Sequence changes in an antibody Fv modelled against a plant ferredoxin domain

The starting design is an antibody Fv that sits across strands, loops and a short helix of its target, the 2Fe-2S ferredoxin-type domain of mitochondrial adrenodoxin-like protein 2 from Arabidopsis thaliana. All structures and binding effects described here are computed, not measured.

Target sequence: INVTFVDKDGEEIHIKVPVGMNILEAAHENDIELEGACEGSLACSTCHVIVMDTKYYNKLEEPTDEENDMLDLAFGLTATSRLGCQVIAKPELDGVRLAIPSAT

Starting design: VH: EVQLVQSGAEVKKPGSSVKVSCKASGYTFRNSGISWVRQAPGQGLEWMGVIILLLNLINYAQKFQGRVTITADESTSTAYMELSSLRSEDTAVYYCARPPLDDSSLFDYWGQGTLVTVSS VL: NFMLTQPHSVSESPGKTVTISCTRSSGSIDGYNVQWYQQRPGSAPTTVIYEDSKRPSGVPDRFSGSIDSSSNSASLTISGLKTEDEADYYCQSYDSSSSSVVFGGGTKLTVL

The prefixes H: and L: mark the binder's heavy and light chains, and unprefixed residues belong to the target. Numbering is sequential along each chain rather than by an antibody scheme.

In CDR-H2, H:L54 lies against F75, G76 and P101 and pairs its backbone with that of S102, while H:L55 covers M52 and A99. CDR-H3 reaches T78, A79 and T80. CDR-L1 and CDR-L2 hold the stretch from D53 to Y56, with a salt bridge between L:D52 and K55. In CDR-L3, L:Y94 rests against R97 and hydrogen-bonds to it. Each design is built on, and compared with, the best so far, called the baseline.

Should the binder carry H:L54->T and L:Y94->T, its predicted affinity falls. The complex cannot be modelled reliably, so the new contacts are unknown. Threonine may be too short to replace leucine at the F75 loop or tyrosine at R97, but the two effects cannot be separated.

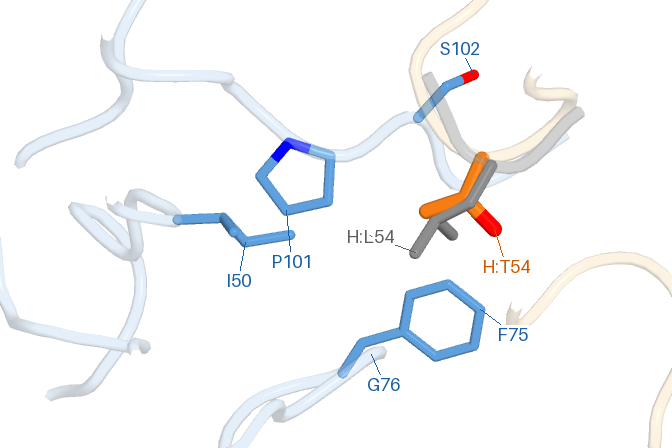
H:L54->T near F75, G76 and P101, with the old side chain gray, the new one orange and target residues blue. Each close-up shows one of several predicted models, with close polar atoms joined by dashes; the text follows the consensus of the predictions, so the two can differ.

Combining H:L54->M, H:L55->I and L:S96->N is expected to raise affinity. Methionine keeps G76 and the backbone bond to S102, and isoleucine adds V6 to the hydrophobic contact with M52 and A99. In CDR-L3, where serine had no stable partner, L:N96 hydrogen-bonds to T4 and leans on R97. These gains plausibly outweigh the loss of CDR-H3 contacts with T78 and A79. All three changes enter the baseline.

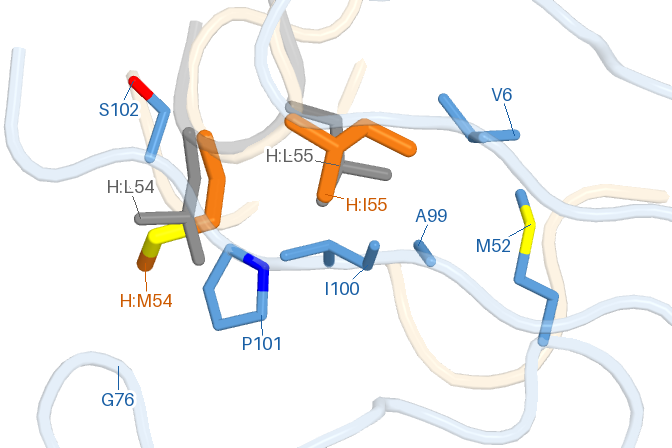
H:L55->I and H:L54->M beside V6, M52, G76, A99 and S102.

For H:L57->Y with H:D102->S, the predicted binding outlook is positive. The CDR-H2 tyrosine covers V6 and E12 as leucine did and adds a hydrogen bond to E12, although H:N59 loses its own bond there and L:N96 releases T4. In CDR-H3, serine keeps the aspartate's contact with T80. Either the new bond or the removal of a negative charge facing an acidic target could help. Both changes are carried forward.

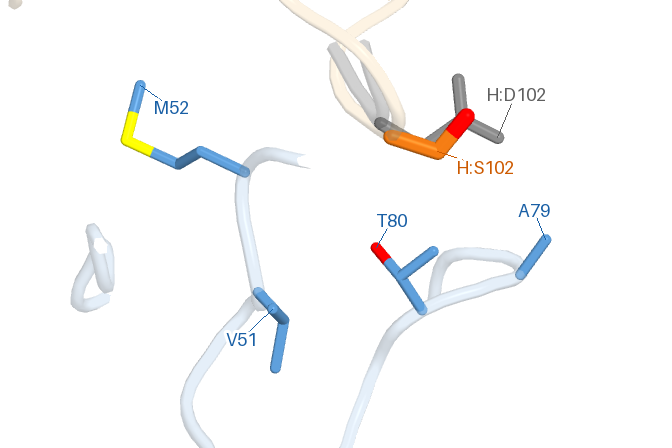
H:D102->S near V51, M52, A79 and T80.

As a result of L:Y94->W, computed affinity is neither appreciably gained nor lost. Tryptophan still lies against R97 but lacks tyrosine's hydrogen bond to it. Meanwhile H:Y57 picks up a bond to R97, which may compensate, as may the broader ring. The baseline keeps tyrosine.

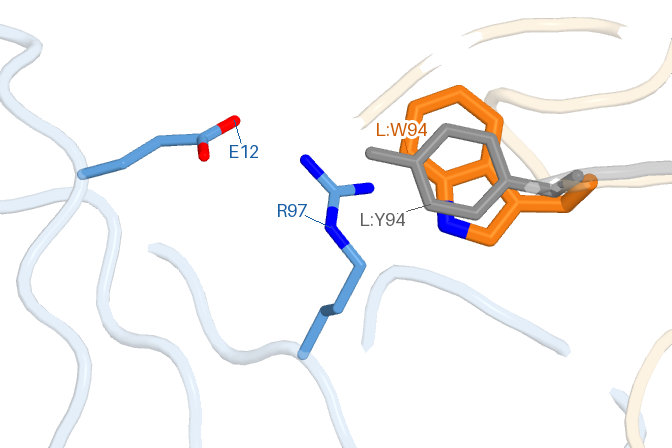
L:Y94->W with E12 and R97.

The predicted effect of the reversions H:M54->L and H:I55->L on affinity is detrimental. H:L54 touches F75 instead of G76, and H:L55 keeps A99 but lets go of V6. CDR-H3 also loses contact with I50 and its hydrogen bond to R97. Isoleucine's branching may fit the strand surface better, though this pair alone cannot establish that. Neither reversion is kept.

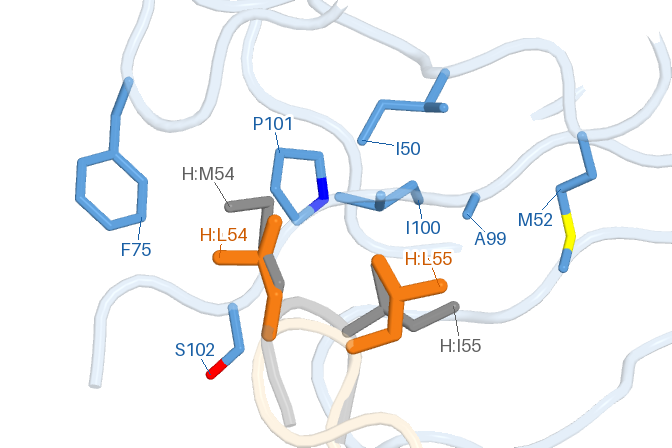
H:I55->L and H:M54->L among M52, F75, A99 and S102.

The variant with H:M54->L and L:Y94->F shows poorer modelled binding. Leucine retains the backbone bond to S102 but leaves G76. Phenylalanine stays against R97, yet has no hydroxyl with which to bond to it. H:S104 loses its bond to R97 too, so the arginine may be left short of polar partners. The baseline stands.

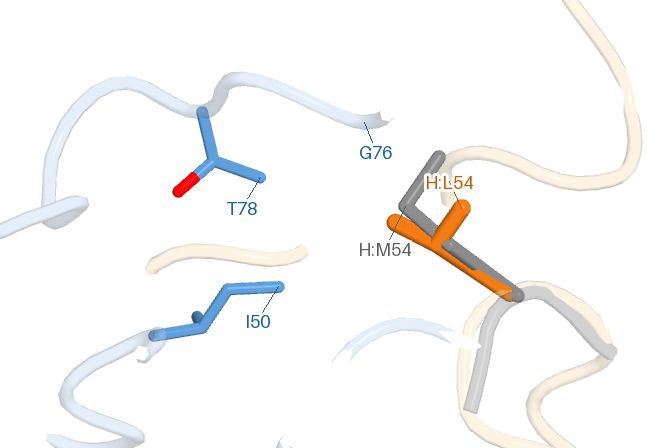
H:M54->L near I50, G76 and T78.

Should the binder carry H:Y57->H, H:S104->M and H:S105->R, its predicted affinity falls sharply. Histidine still covers V6 and E12 but bonds to the G10 backbone instead of E12. In CDR-H3, methionine only grazes M52, where serine bonded to both the M52 backbone and R97. The arginine, replacing a serine that hardly reached D53, forms a salt bridge there and engages M52, but brings its charge close to R97. Repulsion and the lost serine bonds are both plausible costs, and the set is dropped.

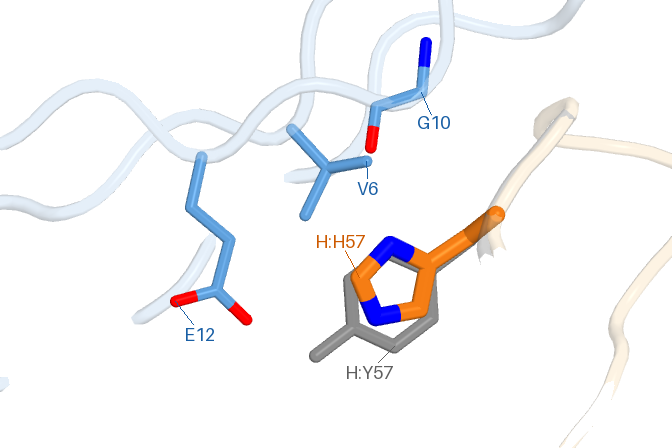
H:Y57->H beside V6, G10 and E12.

Introducing H:Y57->L and H:D103->N is expected to lower affinity, though with some doubt. Leucine preserves the contact with V6 and E12, while the hydrogen bond to E12 passes back to H:N59. In CDR-H3, asparagine stays against T54 and removes a negative charge next to D53. That apparent relief brings no evident net benefit, and neither change is adopted.

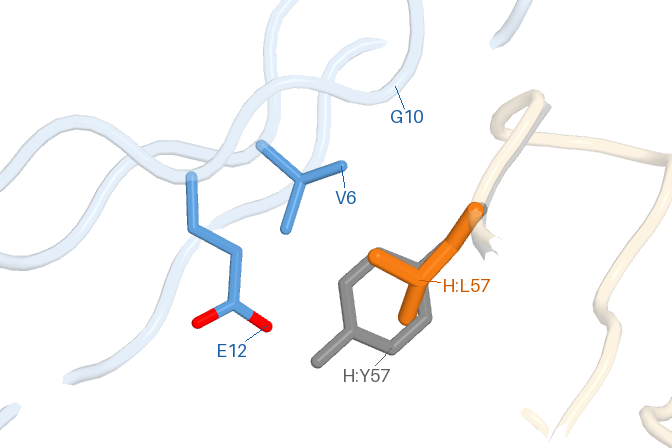
H:Y57->L with V6, G10 and E12.

For L:G31->S, the predicted binding outlook is positive. This CDR-L1 residue hydrogen-bonds to Y56 through its backbone both before and after, so its own contacts do not explain the gain. Serine is less flexible than glycine and may steady the loop against the helix. Elsewhere, L:N96 recovers its bond to T4. The change joins the baseline.

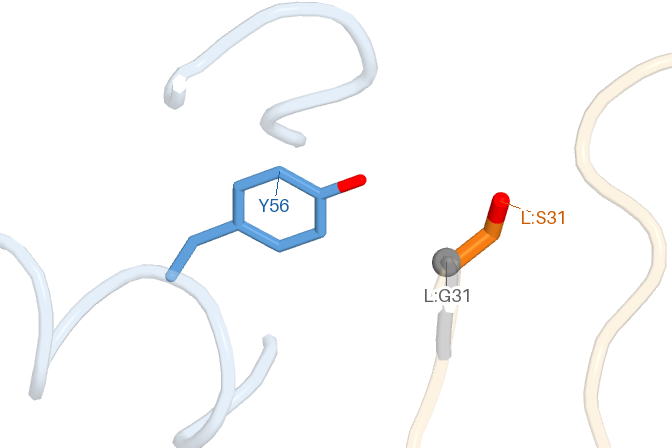
L:G31->S next to Y56.

As a result of L:Y94->D, much predicted affinity is lost. Aspartate replaces the ring contact and hydrogen bond at R97 with a salt bridge, but it also sits near the acidic D53. L:Y32 comes away from D53, and H:I55 from V6. The salt bridge apparently cannot repay the missing ring and the added repulsion, so tyrosine stays.

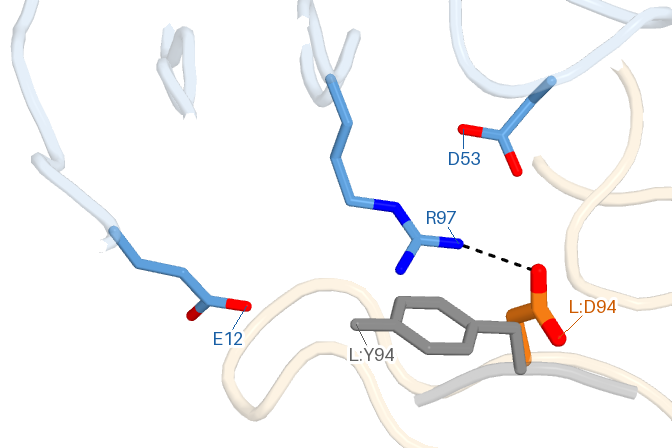
L:Y94->D among E12, D53 and R97.

The computed effect of H:D103->N alone on affinity is detrimental. Asparagine keeps the T54 contact and removes the like-charge pairing with D53, so the local chemistry does not account for the result. The cost may be indirect, since CDR-L1 loses hydrogen bonds to Y56 and G95, and H:M54 leaves G76. Aspartate is retained.

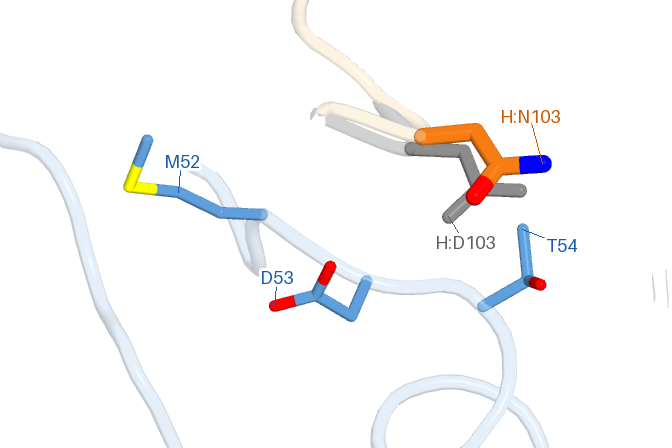
H:D103->N beside M52, D53 and T54.

The variant with only H:M54->L shows essentially unchanged modelled binding. Leucine keeps G76 and the S102 backbone bond and also touches F75 and P101, with no evident benefit. This tolerance suggests that H:I55->L and L:Y94->F were the costly members of the earlier pairs, although the baseline has since changed. Methionine remains.

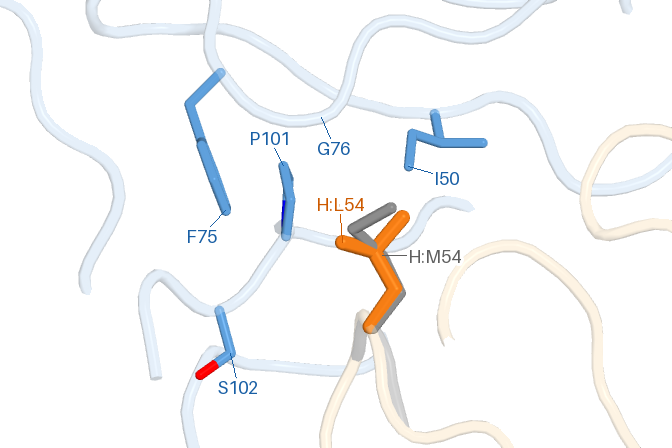
H:M54->L with F75, G76, P101 and S102.

Should the binder carry H:I55->Y and L:Y94->E, its predicted affinity drops steeply. The bulkier H:Y55 meets I50 and A99 but gives up V6 and M52. Glutamate, like aspartate before it, trades the ring for a salt bridge to R97 and a like charge near D53. CDR-H3 also withdraws from I50 and T80. Either change could be responsible, and both are discarded.

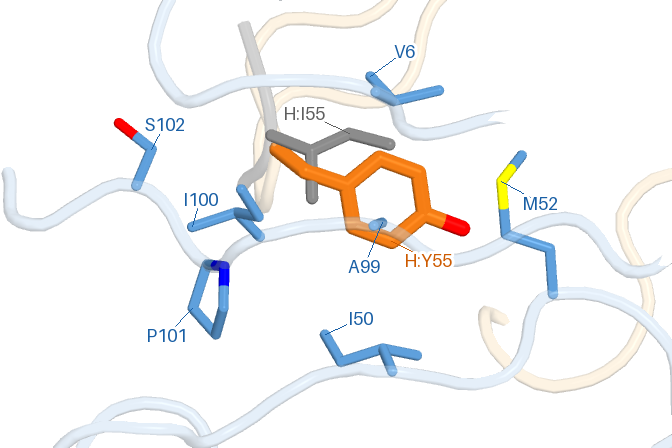
H:I55->Y among V6, I50, M52 and A99.

Together, H:D103->L, L:Y94->E and L:S99->R are expected to lower affinity greatly. The binder shifts on the target, and the leucine lies on I50 and M52 rather than T54. Glutamate sits near D53, this time without bridging to R97. In CDR-L3, arginine abandons serine's hydrogen bond to E12 for M52 and crowds the positive R97. These charge mismatches may contribute to the loss. The baseline is unchanged.

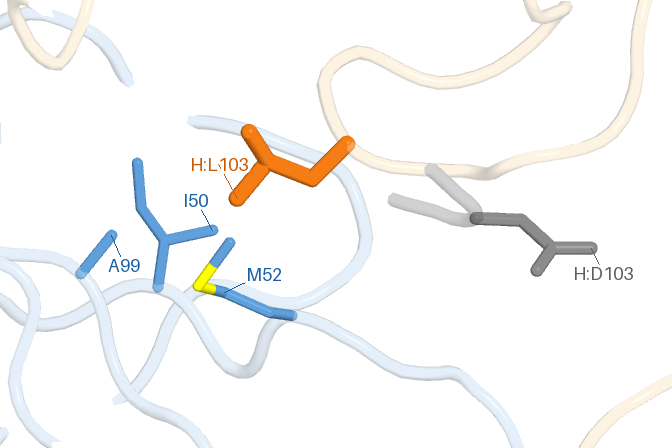
H:D103->L near I50, M52 and A99, with the old binder superimposed on the new pose.

For H:D103->Y with L:S31->I, the predicted binding outlook is negative. Tyrosine keeps the T54 contact without aspartate's charge, and isoleucine keeps the backbone bond to Y56, so the direct contacts explain little. The larger side chains may disturb the wider fit, as H:S104 loses its bond to R97 and L:Y32 parts from D53. Neither is carried forward.

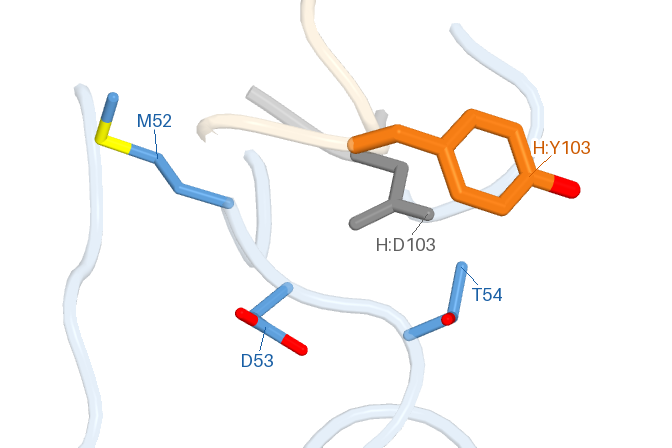
H:D103->Y next to M52, D53 and T54.

As a result of L:I29->Y, computed affinity suffers a large loss. Isoleucine only brushes K55, whereas tyrosine gains a backbone hydrogen bond to it. Across the interface, however, H:M54 leaves G76 and H:I55 leaves V6. The isoleucine may support CDR-L1 from within, so that a bulky ring alters how the whole Fv sits. The change is not kept.

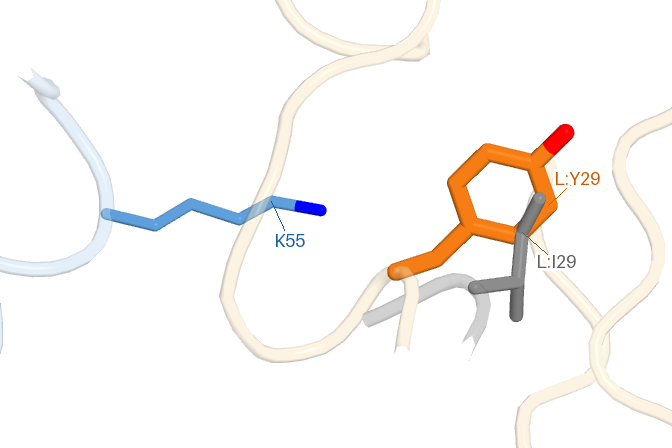
L:I29->Y beside K55, with the old binder superimposed on the new pose.

The expected effect of H:M54->Q with L:Y94->F on affinity is detrimental. Glutamine preserves the S102 backbone pairing and swaps methionine's packing at G76 for a hydrogen bond to that backbone. Phenylalanine again touches R97 without bonding to it, and H:S104 loses bonds to R97 and the M52 backbone. The recurrence points toward phenylalanine, but does not clear glutamine. The baseline holds.

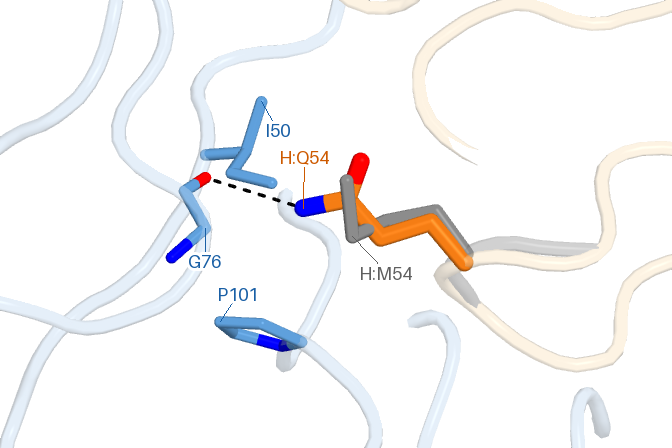
H:M54->Q near I50, G76 and P101.

The variant with H:R30->N, H:I55->F and H:D103->Y shows far poorer modelled binding. In CDR-H1, the shorter asparagine loses arginine's hydrogen bond to the T104 backbone. Phenylalanine keeps M52 and A99 but exchanges V6 for I50, and H:Y103 lies on T78 instead of T54. As with tyrosine at H:55, CDR-H3 loses I50 and T80, suggesting that a ring here competes with that loop. Individual contributions are unresolved, and none of the changes is kept.

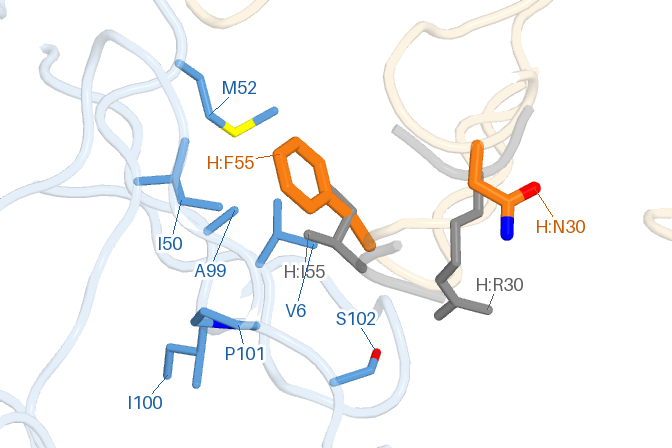
H:I55->F and H:R30->N with V6, I50, M52, A99 and S102.

The best design overall carries H:L54->M, H:L55->I, H:L57->Y, H:D102->S, L:G31->S and L:S96->N. It is predicted to bind far better than the starting design, and its interface is modelled with moderate confidence.

Final design: VH: EVQLVQSGAEVKKPGSSVKVSCKASGYTFRNSGISWVRQAPGQGLEWMGVIILMINYINYAQKFQGRVTITADESTSTAYMELSSLRSEDTAVYYCARPPLSDSSLFDYWGQGTLVTVSS VL: NFMLTQPHSVSESPGKTVTISCTRSSGSIDSYNVQWYQQRPGSAPTTVIYEDSKRPSGVPDRFSGSIDSSSNSASLTISGLKTEDEADYYCQSYDNSSSSVVFGGGTKLTVL

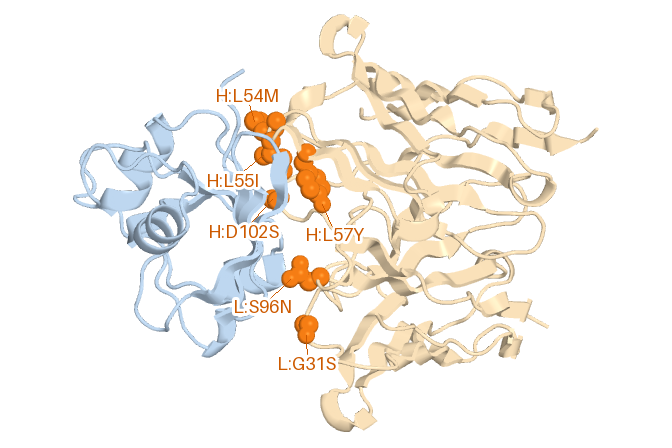
The whole final complex, with the target pale blue, the binder pale orange and side chains that differ from the start as orange spheres.

Against this target, the predictions favor a CDR-H2 that pairs its backbone with S102 and fits closely over V6, M52 and A99. Methionine or leucine serves at H:54, isoleucine appears best at H:55, and tyrosine at H:57 offers both packing and a bond to E12. In CDR-H3, the favored design has serine at H:102 against T80, aspartate at H:103 despite nearby D53, and serine at H:104 linking M52 and R97.

On the light chain, they favor isoleucine at L:29 and serine at L:31, with L:Y32, L:N33, L:E51 and L:D52 holding the helix. R97 is best met by tyrosine or tryptophan at L:94, with the small polar L:N96 and L:S99 bonding to T4 and E12. The predictions disfavor an acid at L:94, tyrosine at L:29 and replacement of H:D103. On the weaker evidence of combined changes, they also disfavor phenylalanine at L:94, aromatic rings at H:55 and arginine near R97. Because D53 and R97 lie close together, a new charge that pairs with one risks repelling the other.